# Designing an antibody against an ArsR/SmtB-family repressor: a worked answer

The residue I would look at first on this target is a histidine. It sits in a short loop between a glutamine and a proline, with a glutamate just beyond, and the antibody's two chains meet around that loop. The target is a metalloregulator transcription factor of the ArsR/SmtB family, from Micrococcales. Proteins of this family are typically DNA-binding repressors that respond to metal ions.

Target sequence: MVQMTAESEDRAIAGAVDVFRTLAEGTRIRIILALAQHPESSVGQLASRVGRPAPAVSQHLNRLQRSGMVRRQRDGQRMLYHLVDEHAADLANTALHYAAVHLEDRPTHHAQTR

The binder was an antibody Fv, heavy chain plus light chain.

Starting design: VH: DVQLQESGPSLVKPSQTLSLTCSVTGDFIIFGNWSWIRKFPGNRLEYMGYVGFDGETGYNPSLKSRISITRDTSKNQYYLDLNSVTTEDTATYYCANLYNSYWGQGTLVTVSA VL: DIVLTQSPATLSVTPGNSVSLSCRASQSVRSYLHWYQQKSHESPRLLIKAASTLMSGIPSRFSGSGSGTDFTLSINSVETEDFGMYFCQQYRGDIPTFGGGTKLEIK

Here is the predicted structure of the unmutated complex.
């Protein structure tokens, strides 16, 4: 059943744009992929895995949390982050595969365009 | 359709290094975490470690003094090196991507004098 | 390490009957637990992710339940193609660990 109005459709599109804006950052993509593989991770663990300073990773985690893509929970004195569900990781993986298949412009080691 | 295939020697002498290759087709190893897992006689599975995005690695602490996992993204291959093997390292070795549940067929490596 | 204990080690069943396989964790893994099937001469196949999510392409006669430390894989009306090994795997800890497996065999 479809119960969409023009205003409701505009709101849905704006929401999708916000999702893509959140994913339009290389460190945030790396964080999402790391959380898909390690479902409970501290800021320090994520910083090590994605190769960025912990303060920068913490700011990206705040952005991801505000977008509803990650949540945190207390484990003793640490805060552990996890993905809310599989959607963020699925979107990130789809974009990466699309780029590898459709946007790569030889040679085999990186994409280039003229 | 993604395929992982292990290759390497089936027999290694004690104290030598066990070296295996995983060749991946149908997906790019530059993405995700790519693991080695072994199954001992008696069906016990042990996670050995992974190589992931940007070459980041994580190893089972019981192996970390002996294990190295590396990759070559231009060949779409990743590798296991396990140093100083003993007969207790006799197992079937699998390459795998656990997130996507991709598994190789497994290769039996026997360590004996 | 988080130890996973599977029971029974072997389960004999007549096709058409239903079975339940147990996996018990030494500490809570919440719902970070997978179930795999491995038939002879095949690689492991993921059946259930995250304790209860049935993977695409897996028959609906398979189901998973539980959380924390006690987990169950259920197979309604076992078919001949279901015989083989079943493993649980946790991914909450610093490294994944696997259960010892349950062999499902024809009675």
């Amino acid at each position: 059943m479809v119960q969409m109005t023009a205003e409701s459709e505009d709101r849905a599109i704006a929401g999708a744009v916000d999702v893509f804006r959140t994913l339009a950052e290389g460190t945030r993509i790396r964080i999402i992929l790391a959380l898909a593989q390690h479902p409970e991770s501290s800021v320090g663990q994520l910083a090590s895995r994605v190769g960025r300073p912990a303060p920068a990773v913490s700011q990206h985690l705040n952005r991801l949390q505000r977008s509803g893509m990650v949540r945190r929970q207390r484990d003793g004195q640490r805060m552990l982050y996890h993905l809310v569900d599989e959607h963020a990781a699925d979107l990130a993986n789809t974009a990466l595969h699309y780029a590898a298949v459709h946007l790569e412009d030889r040679p085999t080691h990186h994409a280039q365009t003229r | 359709d993604v395929q992982l295939q292990e290759s390497g020697p089936s027999l290694v002498k004690p104290s030598q290094t066990l070296s295996l290759t995983c060749s991946v087709t149908g997906d790019f190893i530059i993405f995700g975490n790519w693991s080695w897992i072994r199954k001992f006689p008696g069906n016990r599975l042990e996670y050995m470690g992974y190589v992931g995005f940007d070459g980041e690695t994580g190893y089972n602490p019981s192996l970390k003094s002996r294990i190295s996992i590396t990759r070559d993204t231009s060949k779409n291959q990743y590798y296991l090196d396990l140093n100083s093997v003993t007969t207790e390292d006799t197992a079937t070795y699998y390459c795998a991507n656990l997130y996507n549940s991709y598994w190789g067929q497994g290769t039996l490596v026997t360590v004996s004098a | 390490d988080i130890v996973l204990t599977q029971s029974p080690a072997t389960l004999s069943v007549t096709p058409g009957n239903s079975v339940s396989l147990s996996c018990r964790a030494s500490q809570s893994v919440r719902s970070y637990l997978h179930w795999y099937q491995q038939k002879s001469h095949e690689s492991p196949r993921l059946l259930i992710k995250a304790a209860s999510t049935l993977m695409s392409g897996i028959p609906s006669r398979f189901s998973g339940s539980g959380s924390g430390t006690d987990f169950t894989l259920s197979i309604n009306s076992v078919e001949t193609e279901d015989f083989g090994m079943y493993f649980c795997q946790q991914y909450r800890g610093d490294i994944p660990t696997f259960g010892g497996g349950t062999k499902l065999e024809i009675k």

Binder residues carry the prefix H: or L:, and residues without a prefix belong to the target. Numbering simply runs along each chain, so it won't match the usual antibody schemes. Everything below, structures and outcomes alike, is a model's own estimate of the interface; nothing was measured.

The histidine is His38, flanked by Gln37, Pro39 and Glu40. In the starting design, H:Asn33 and H:Tyr50 both hydrogen-bonded to His38, while H:Tyr99 lay against Ala36 and Gln37. On the light chain, L:Arg30 and L:Arg92 formed salt bridges with Glu40, L:Tyr32 and L:Tyr91 covered Pro39, and L:Lys49 paired with Glu86. At the other edge, H:Phe53 and H:Asp54 met Arg30, H:Glu56 lay on Arg49, and H:Phe28 and H:Phe31 reached Ala100.

Each design changed the working design, meaning the best one up to that point. Try guessing each outcome before reading on.

## 1. H:N33S

H:Asn33, in the first heavy-chain loop (CDR-H1), packed against Gln37 and hydrogen-bonded to His38. The substitution put a shorter polar side chain there.

The design was predicted to be neutral, and the working design stayed as it was. H:Ser33 still packed against Gln37 and now hydrogen-bonded to it, while the bond to His38 was gone. One polar contact probably made up for the other.

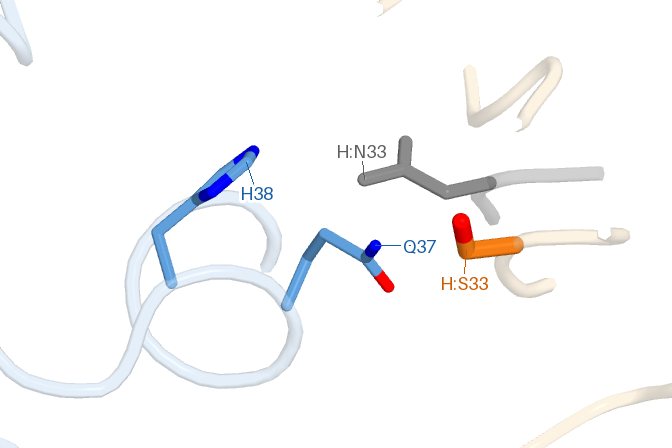
Close-up of H:N33S beside Gln37 and His38, with the old side chain in gray, the new one in orange and the target's residues in blue. These views use one predicted model apiece and draw its polar contacts as dashes; the text goes by what most predictions agree on, which may be fewer bonds.

## 2. H:F28R/N33S/F53T

This design combined three substitutions. H:Phe28 in CDR-H1 packed on Ala100, H:Asn33 touched Gln37 and His38 as before, and H:Phe53 in CDR-H2 lay against Arg30.

Again there was no clear predicted change, and the design was not carried forward. H:Arg28 still packed on Ala100, and H:Ser33 made the same contacts with Gln37 as in the previous design. H:Thr53 hardly reached Arg30, and the unchanged H:Phe31 let go of Ala100. The phenylalanine contacts at this edge were perhaps worth little in this pose, though the three effects can't be separated.

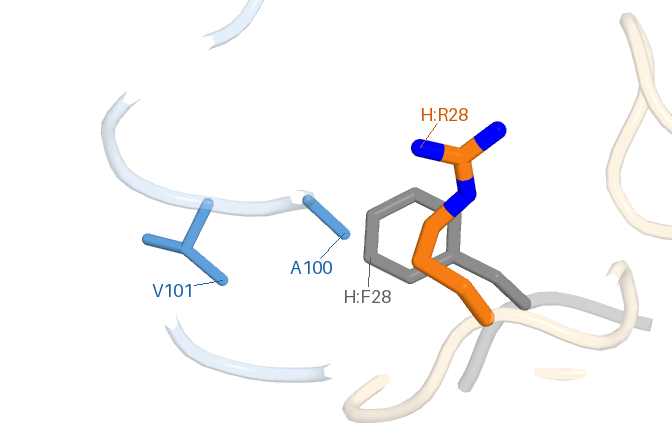
Close-up of H:F28R, with Ala100 and Val101 of the target.

## 3. H:D27E/F53W

H:Asp27, at the start of CDR-H1, came only marginally near His97. H:Phe53 packed on Arg30. The first substitution lengthened an acid, and the second exchanged one aromatic for a larger one.

The result was a predicted loss, so the working design was still the starting one. The model could not place either new side chain with confidence, so there are no new contacts to interpret. Tryptophan's bulk may have been hard to fit, but the pair was never split.

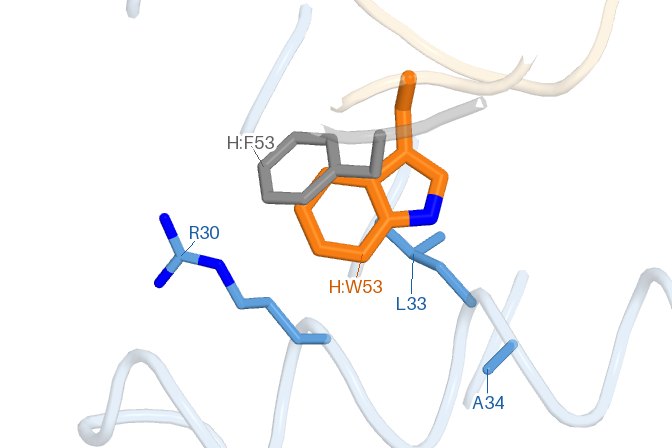
Close-up of H:F53W near Arg30, Leu33 and Ala34.

## 4. H:N33D/D54T

H:Asn33 was the residue hydrogen-bonded to His38. H:Asp54, in CDR-H2, formed a salt bridge with Arg30. One substitution introduced an acid and the other removed one.

This was a large predicted gain, and the design became the working design. The antibody shifted on the target. H:Asp33 hydrogen-bonded to His38 and packed on it, and its backbone bonded to Gln37. The side chain of H:Thr54 hydrogen-bonded to the backbone of Ser48 and packed on Val50. L:Lys49 gained a salt bridge with Asp90, while H:Phe31 lost Ala100 and H:Tyr50 lost its hydrogen bond to His38. A negative charge probably suits a histidine neighbor, but neither substitution can claim the gain alone.

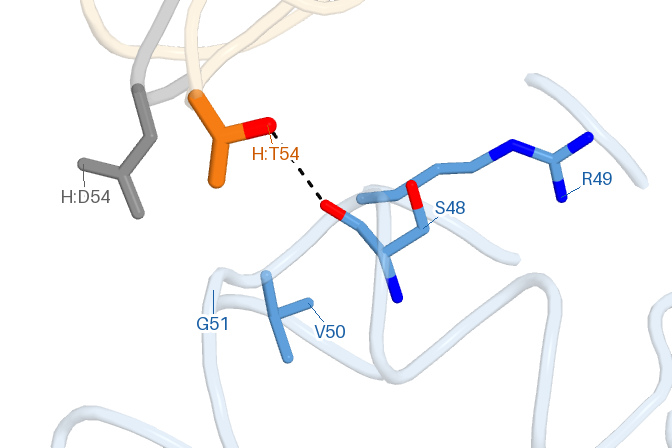
Close-up of H:D54T, the old binder laid onto the new pose, with Ser48, Arg49, Val50 and Gly51.

## 5. H:G32S

H:Gly32 sat in CDR-H1 next to the new aspartate. It had no side chain to offer and only skirted Gln37. The substitution added a small hydroxyl group.

It was predicted to stabilize the complex, and H:Ser32 was carried forward. As the only change, it gets the credit. The modelled contacts don't explain the gain, because H:Ser32 was still only loosely near Gln37. A small polar group is at least compatible with that polar neighbor.

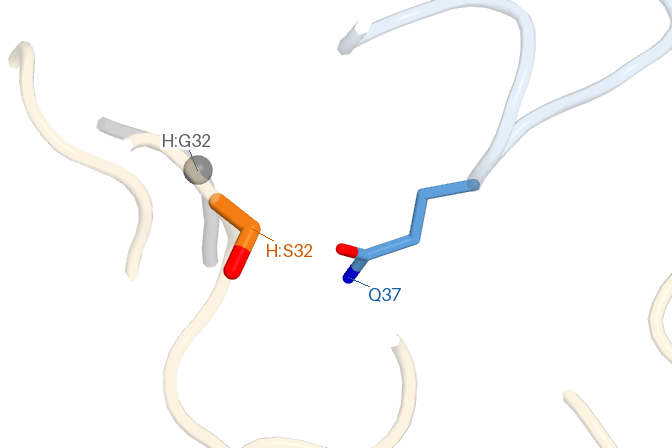
Close-up of H:G32S beside Gln37.

## 6. L:Y91F

L:Tyr91, in the third light-chain loop (CDR-L3), packed on Pro39. The substitution removed only its hydroxyl and kept the ring.

The predicted binding hardly moved, and the working design kept its tyrosine. L:Phe91 packed on Pro39 just as before. The ring probably does the work here, and the hydroxyl adds little.

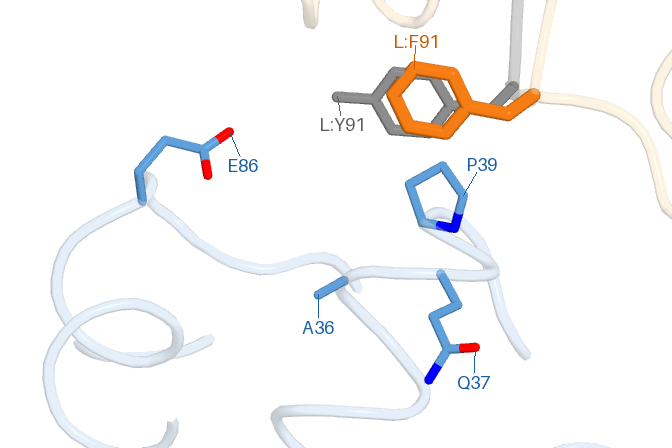
Close-up of L:Y91F with Ala36, Gln37, Pro39 and Glu86.

## 7. H:D33S/N100K

H:Asp33 held His38 through a hydrogen bond and Gln37 through its backbone. H:Asn100, in CDR-H3, was only marginally near Asn93. The design replaced the acid with serine and placed a lysine at the second site.

It was predicted to destabilize the complex, and was dropped. H:Ser33 kept the backbone bond to Gln37 and added another hydrogen bond to that residue, but lost His38. H:Lys100 came no closer to Asn93 than the asparagine had. Elsewhere, H:Ser32 bonded to Gln37, H:Phe53 packed on Ala34, and H:Thr54 switched its bond from the backbone of Ser48 to that of Arg49. Losing the charge near His38 is a plausible cause, though the lysine was changed at the same time.

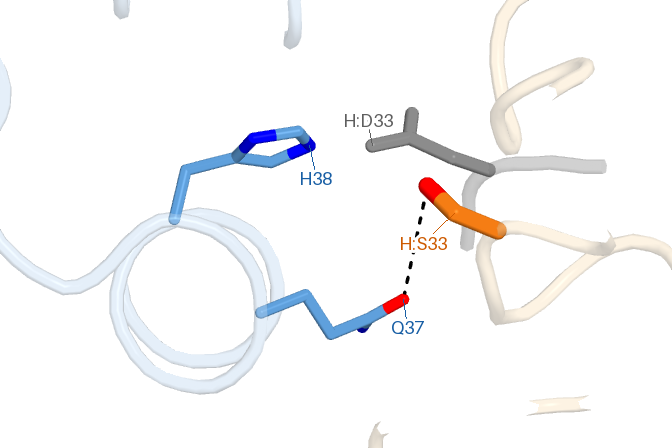
Close-up of H:D33S with Gln37 and His38.

## 8. H:Y99H/L:Y32N

H:Tyr99, in CDR-H3, packed on Ala36, Gln37 and Asn93 and hydrogen-bonded to Asn93. L:Tyr32, in CDR-L1, lay across Pro39 and Glu40. Both tyrosines gave way to smaller polar residues.

This was a large predicted loss, and the working design was unchanged. H:His99 still packed on Ala36 and Gln37 and bonded to the backbone of Ala36, but it no longer touched Asn93. L:Asn32 kept Pro39 and lost Glu40. The pose shifted as well, with H:Thr54 again bonding to Arg49's backbone instead of Ser48's. Two large aromatic surfaces shrank together, which is the likely problem, but their shares are unknown.

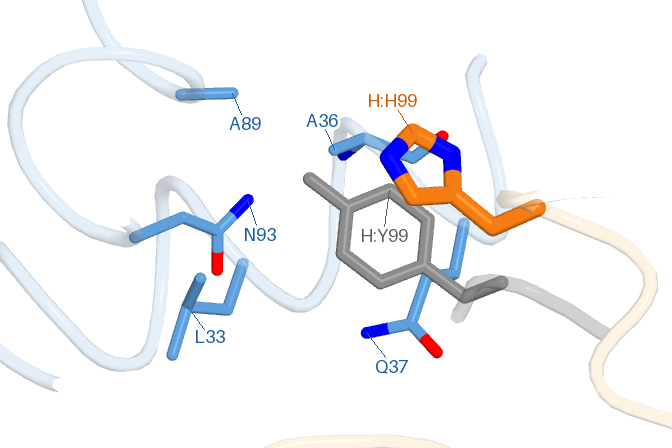
Close-up of H:Y99H among Leu33, Ala36, Gln37, Ala89 and Asn93.

## 9. L:R30N

L:Arg30, in CDR-L1, formed a salt bridge with Glu40 and a hydrogen bond to Gln73. The substitution removed the positive charge and shortened the side chain.

The design came out level with the working design, which kept its arginine. L:Asn30 held on to Glu40 through a hydrogen bond, but the salt bridge and the contact with Gln73 were gone. L:Arg92 also pairs with Glu40, which may be why one charge could be spared.

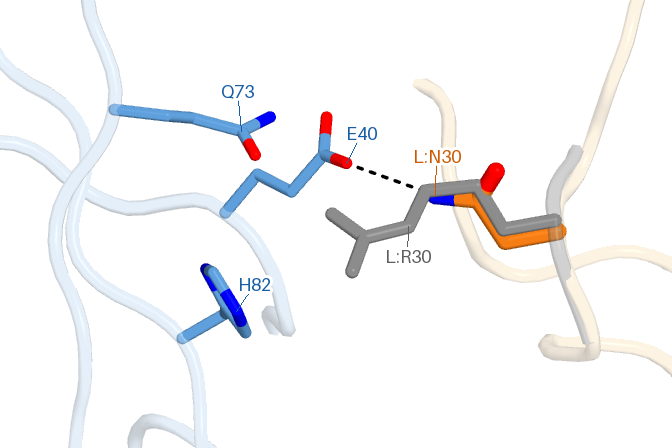
Close-up of L:R30N with Glu40, Gln73 and His82.

## 10. H:D33H

This design returned to H:Asp33, with its hydrogen bond to His38 and backbone bond to Gln37. The single substitution replaced the acid with histidine.

A large predicted loss followed, and H:Asp33 stayed. H:His33 packed on Gln37 but made neither hydrogen bond. The pose shifted, H:Phe53 moved onto Leu33, and H:Thr54 lost the backbone of Ser48. A bulkier ring without the negative charge seems a poor replacement beside His38.

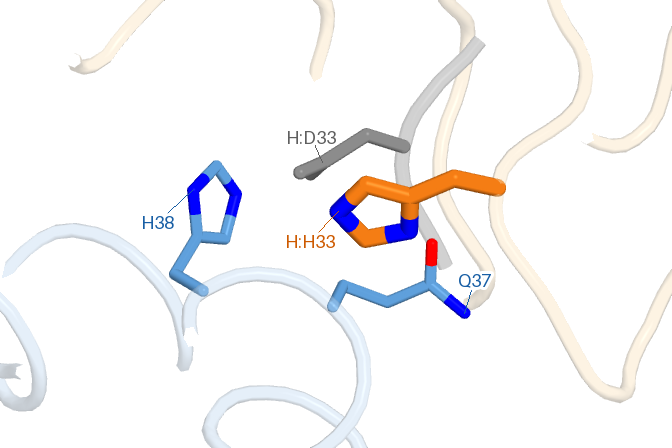
Close-up of H:D33H with Gln37 and His38.

## 11. H:F28S/F53M/N100K

H:Phe28 packed on Ala100. H:Phe53 had no steady contact in the working design's pose, and H:Asn100 was only marginally near Asn93. The design brought in a small polar residue, a flexible hydrophobic one and a positive charge.

It was a predicted gain, and all three substitutions were carried forward. H:Met53 packed on Leu33 and Ala34, H:Ser28 touched nothing steadily, and H:Lys100 was no closer to Asn93 than before. H:Ser32 now hydrogen-bonded to Gln37. The new hydrophobic contact at position 53 is the likeliest source, but this design alone can't prove it.

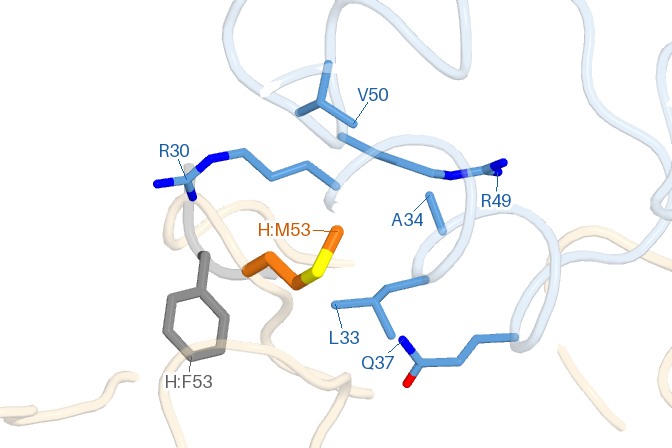
Close-up of H:F53M with Arg30, Leu33, Ala34, Gln37, Arg49 and Val50.

## 12. H:F31L/T54L/Y99D

H:Phe31 packed on Leu96. H:Thr54 bonded to the backbone of Ser48 and packed on Val50. H:Tyr99 covered Ala36 and Gln37 and hydrogen-bonded to Asn93. The substitutions were two leucines and an aspartate.

The complex was predicted to be strongly destabilized, and the working design stood. H:Leu31 still packed on Leu96, and H:Leu54 packed on Arg49 and Val50 without the bond to Ser48. H:Asp99 kept only Gln37, and H:Glu56 lost its packing on Arg49. Exchanging a broad aromatic ring for a small acid is probably a large part of this, although all three changes arrived together.

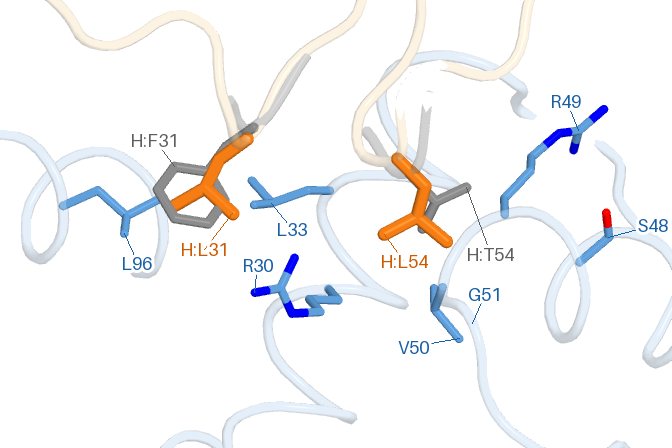
Close-up of H:T54L and H:F31L with Arg30, Leu33, Ser48, Arg49, Val50, Gly51 and Leu96.

## 13. H:M53F

H:Met53 packed on Leu33 and Ala34. This substitution put the original phenylalanine back and changed nothing else.

That was a predicted loss, so methionine stayed. H:Phe53 packed on Leu33 but no longer on Ala34. The flexible methionine probably fits this small hydrophobic patch better than a rigid ring.

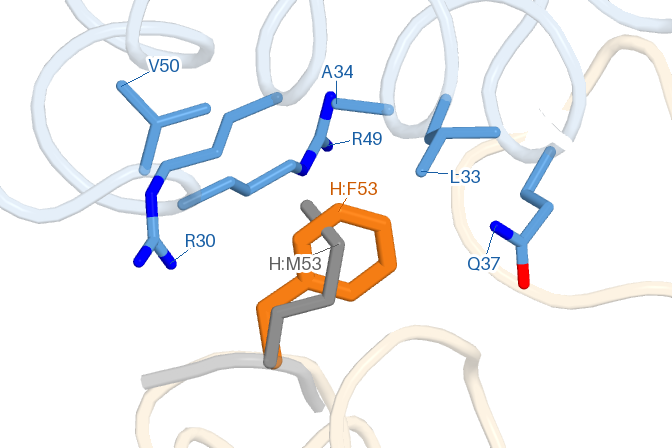
Close-up of H:M53F with Arg30, Leu33, Ala34, Gln37, Arg49 and Val50.

## 14. H:S32N/Y50L

H:Ser32 hydrogen-bonded to Gln37, and H:Tyr50, in CDR-H2, packed on His38. The design enlarged the first side chain and replaced the second with an aliphatic one.

It was predicted to destabilize the complex and was not kept. H:Asn32 sat near Gln37 without a firm contact, and H:Leu50 only grazed His38. Losing the aromatic ring against His38 may well matter, but the loss can't be divided between the two.

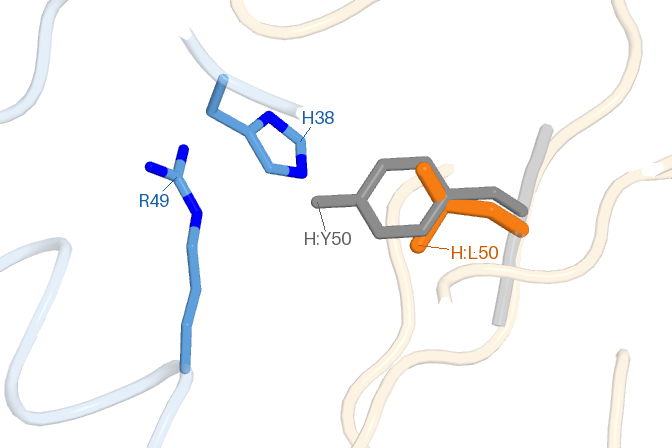
Close-up of H:Y50L with His38 and Arg49.

## 15. L:G93S

L:Gly93, in CDR-L3, had no steady contact with the target. The substitution added a small hydroxyl-bearing side chain.

The prediction was essentially unchanged, and glycine stayed. L:Ser93 touched nothing steadily either. Its neighbor L:Asp94 gained a hydrogen bond to His38 and a salt bridge with Arg49, yet the contacts don't explain why these brought no predicted benefit.

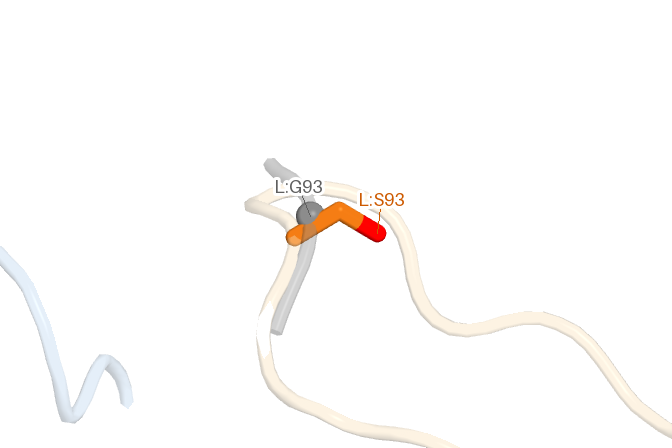
Close-up of L:G93S, with no target residue near enough to be drawn.

## The best design

The overall best was design 11, a large predicted gain over the start. It carried H:F28S/G32S/N33D/F53M/D54T/N100K and an unchanged light chain.

Final sequence: VH: DVQLQESGPSLVKPSQTLSLTCSVTGDSIIFSDWSWIRKFPGNRLEYMGYVGMTGETGYNPSLKSRISITRDTSKNQYYLDLNSVTTEDTATYYCANLYKSYWGQGTLVTVSA VL: DIVLTQSPATLSVTPGNSVSLSCRASQSVRSYLHWYQQKSHESPRLLIKAASTLMSGIPSRFSGSGSGTDFTLSINSVETEDFGMYFCQQYRGDIPTFGGGTKLEIK

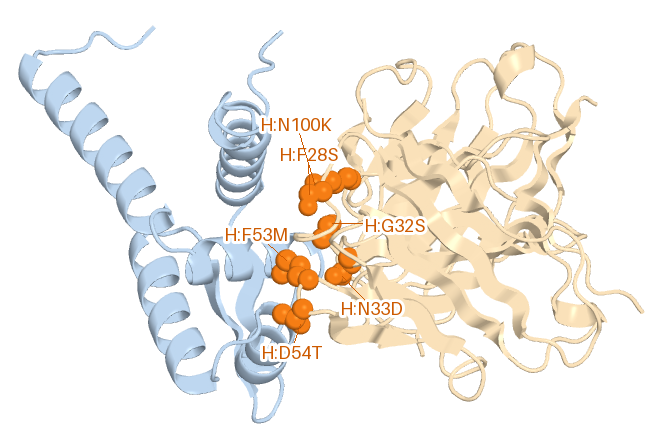
The whole final complex, with the target in pale blue, the binder in pale orange and the side chains that differ from the start as orange spheres.

## What this target wants from a binder

The predictions favor an acid at H:33, facing His38 and Gln37. Histidine there was clearly worse on its own, and serine was worse alongside another change. Next to it, H:32 favored a small serine over glycine.

At H:53 they favor a flexible hydrophobic side chain for Leu33 and Ala34. Methionine beat phenylalanine when only that residue changed, and tryptophan did poorly in a pair. At H:54, threonine suits the Ser48 and Val50 edge, but it arrived with the aspartate at H:33, so its own share is unknown.

Large aromatics look worth keeping at H:99, against Ala36, Gln37 and Asn93, and at H:50, against His38. Every design that removed one was predicted to be worse, though always with other changes present. L:Tyr32 carries the same caution.

The light chain looked more forgiving. Position L:91 needs a ring over Pro39 but not the hydroxyl, and L:30 tolerated asparagine while L:Arg92 still paired with Glu40. H:28 and H:100 made little contact in the best design, and their substitutions were never tested alone.

What to avoid, then, is losing the acid beside His38, shrinking the aromatic surface around the loop, and assuming that an added contact must improve predicted binding.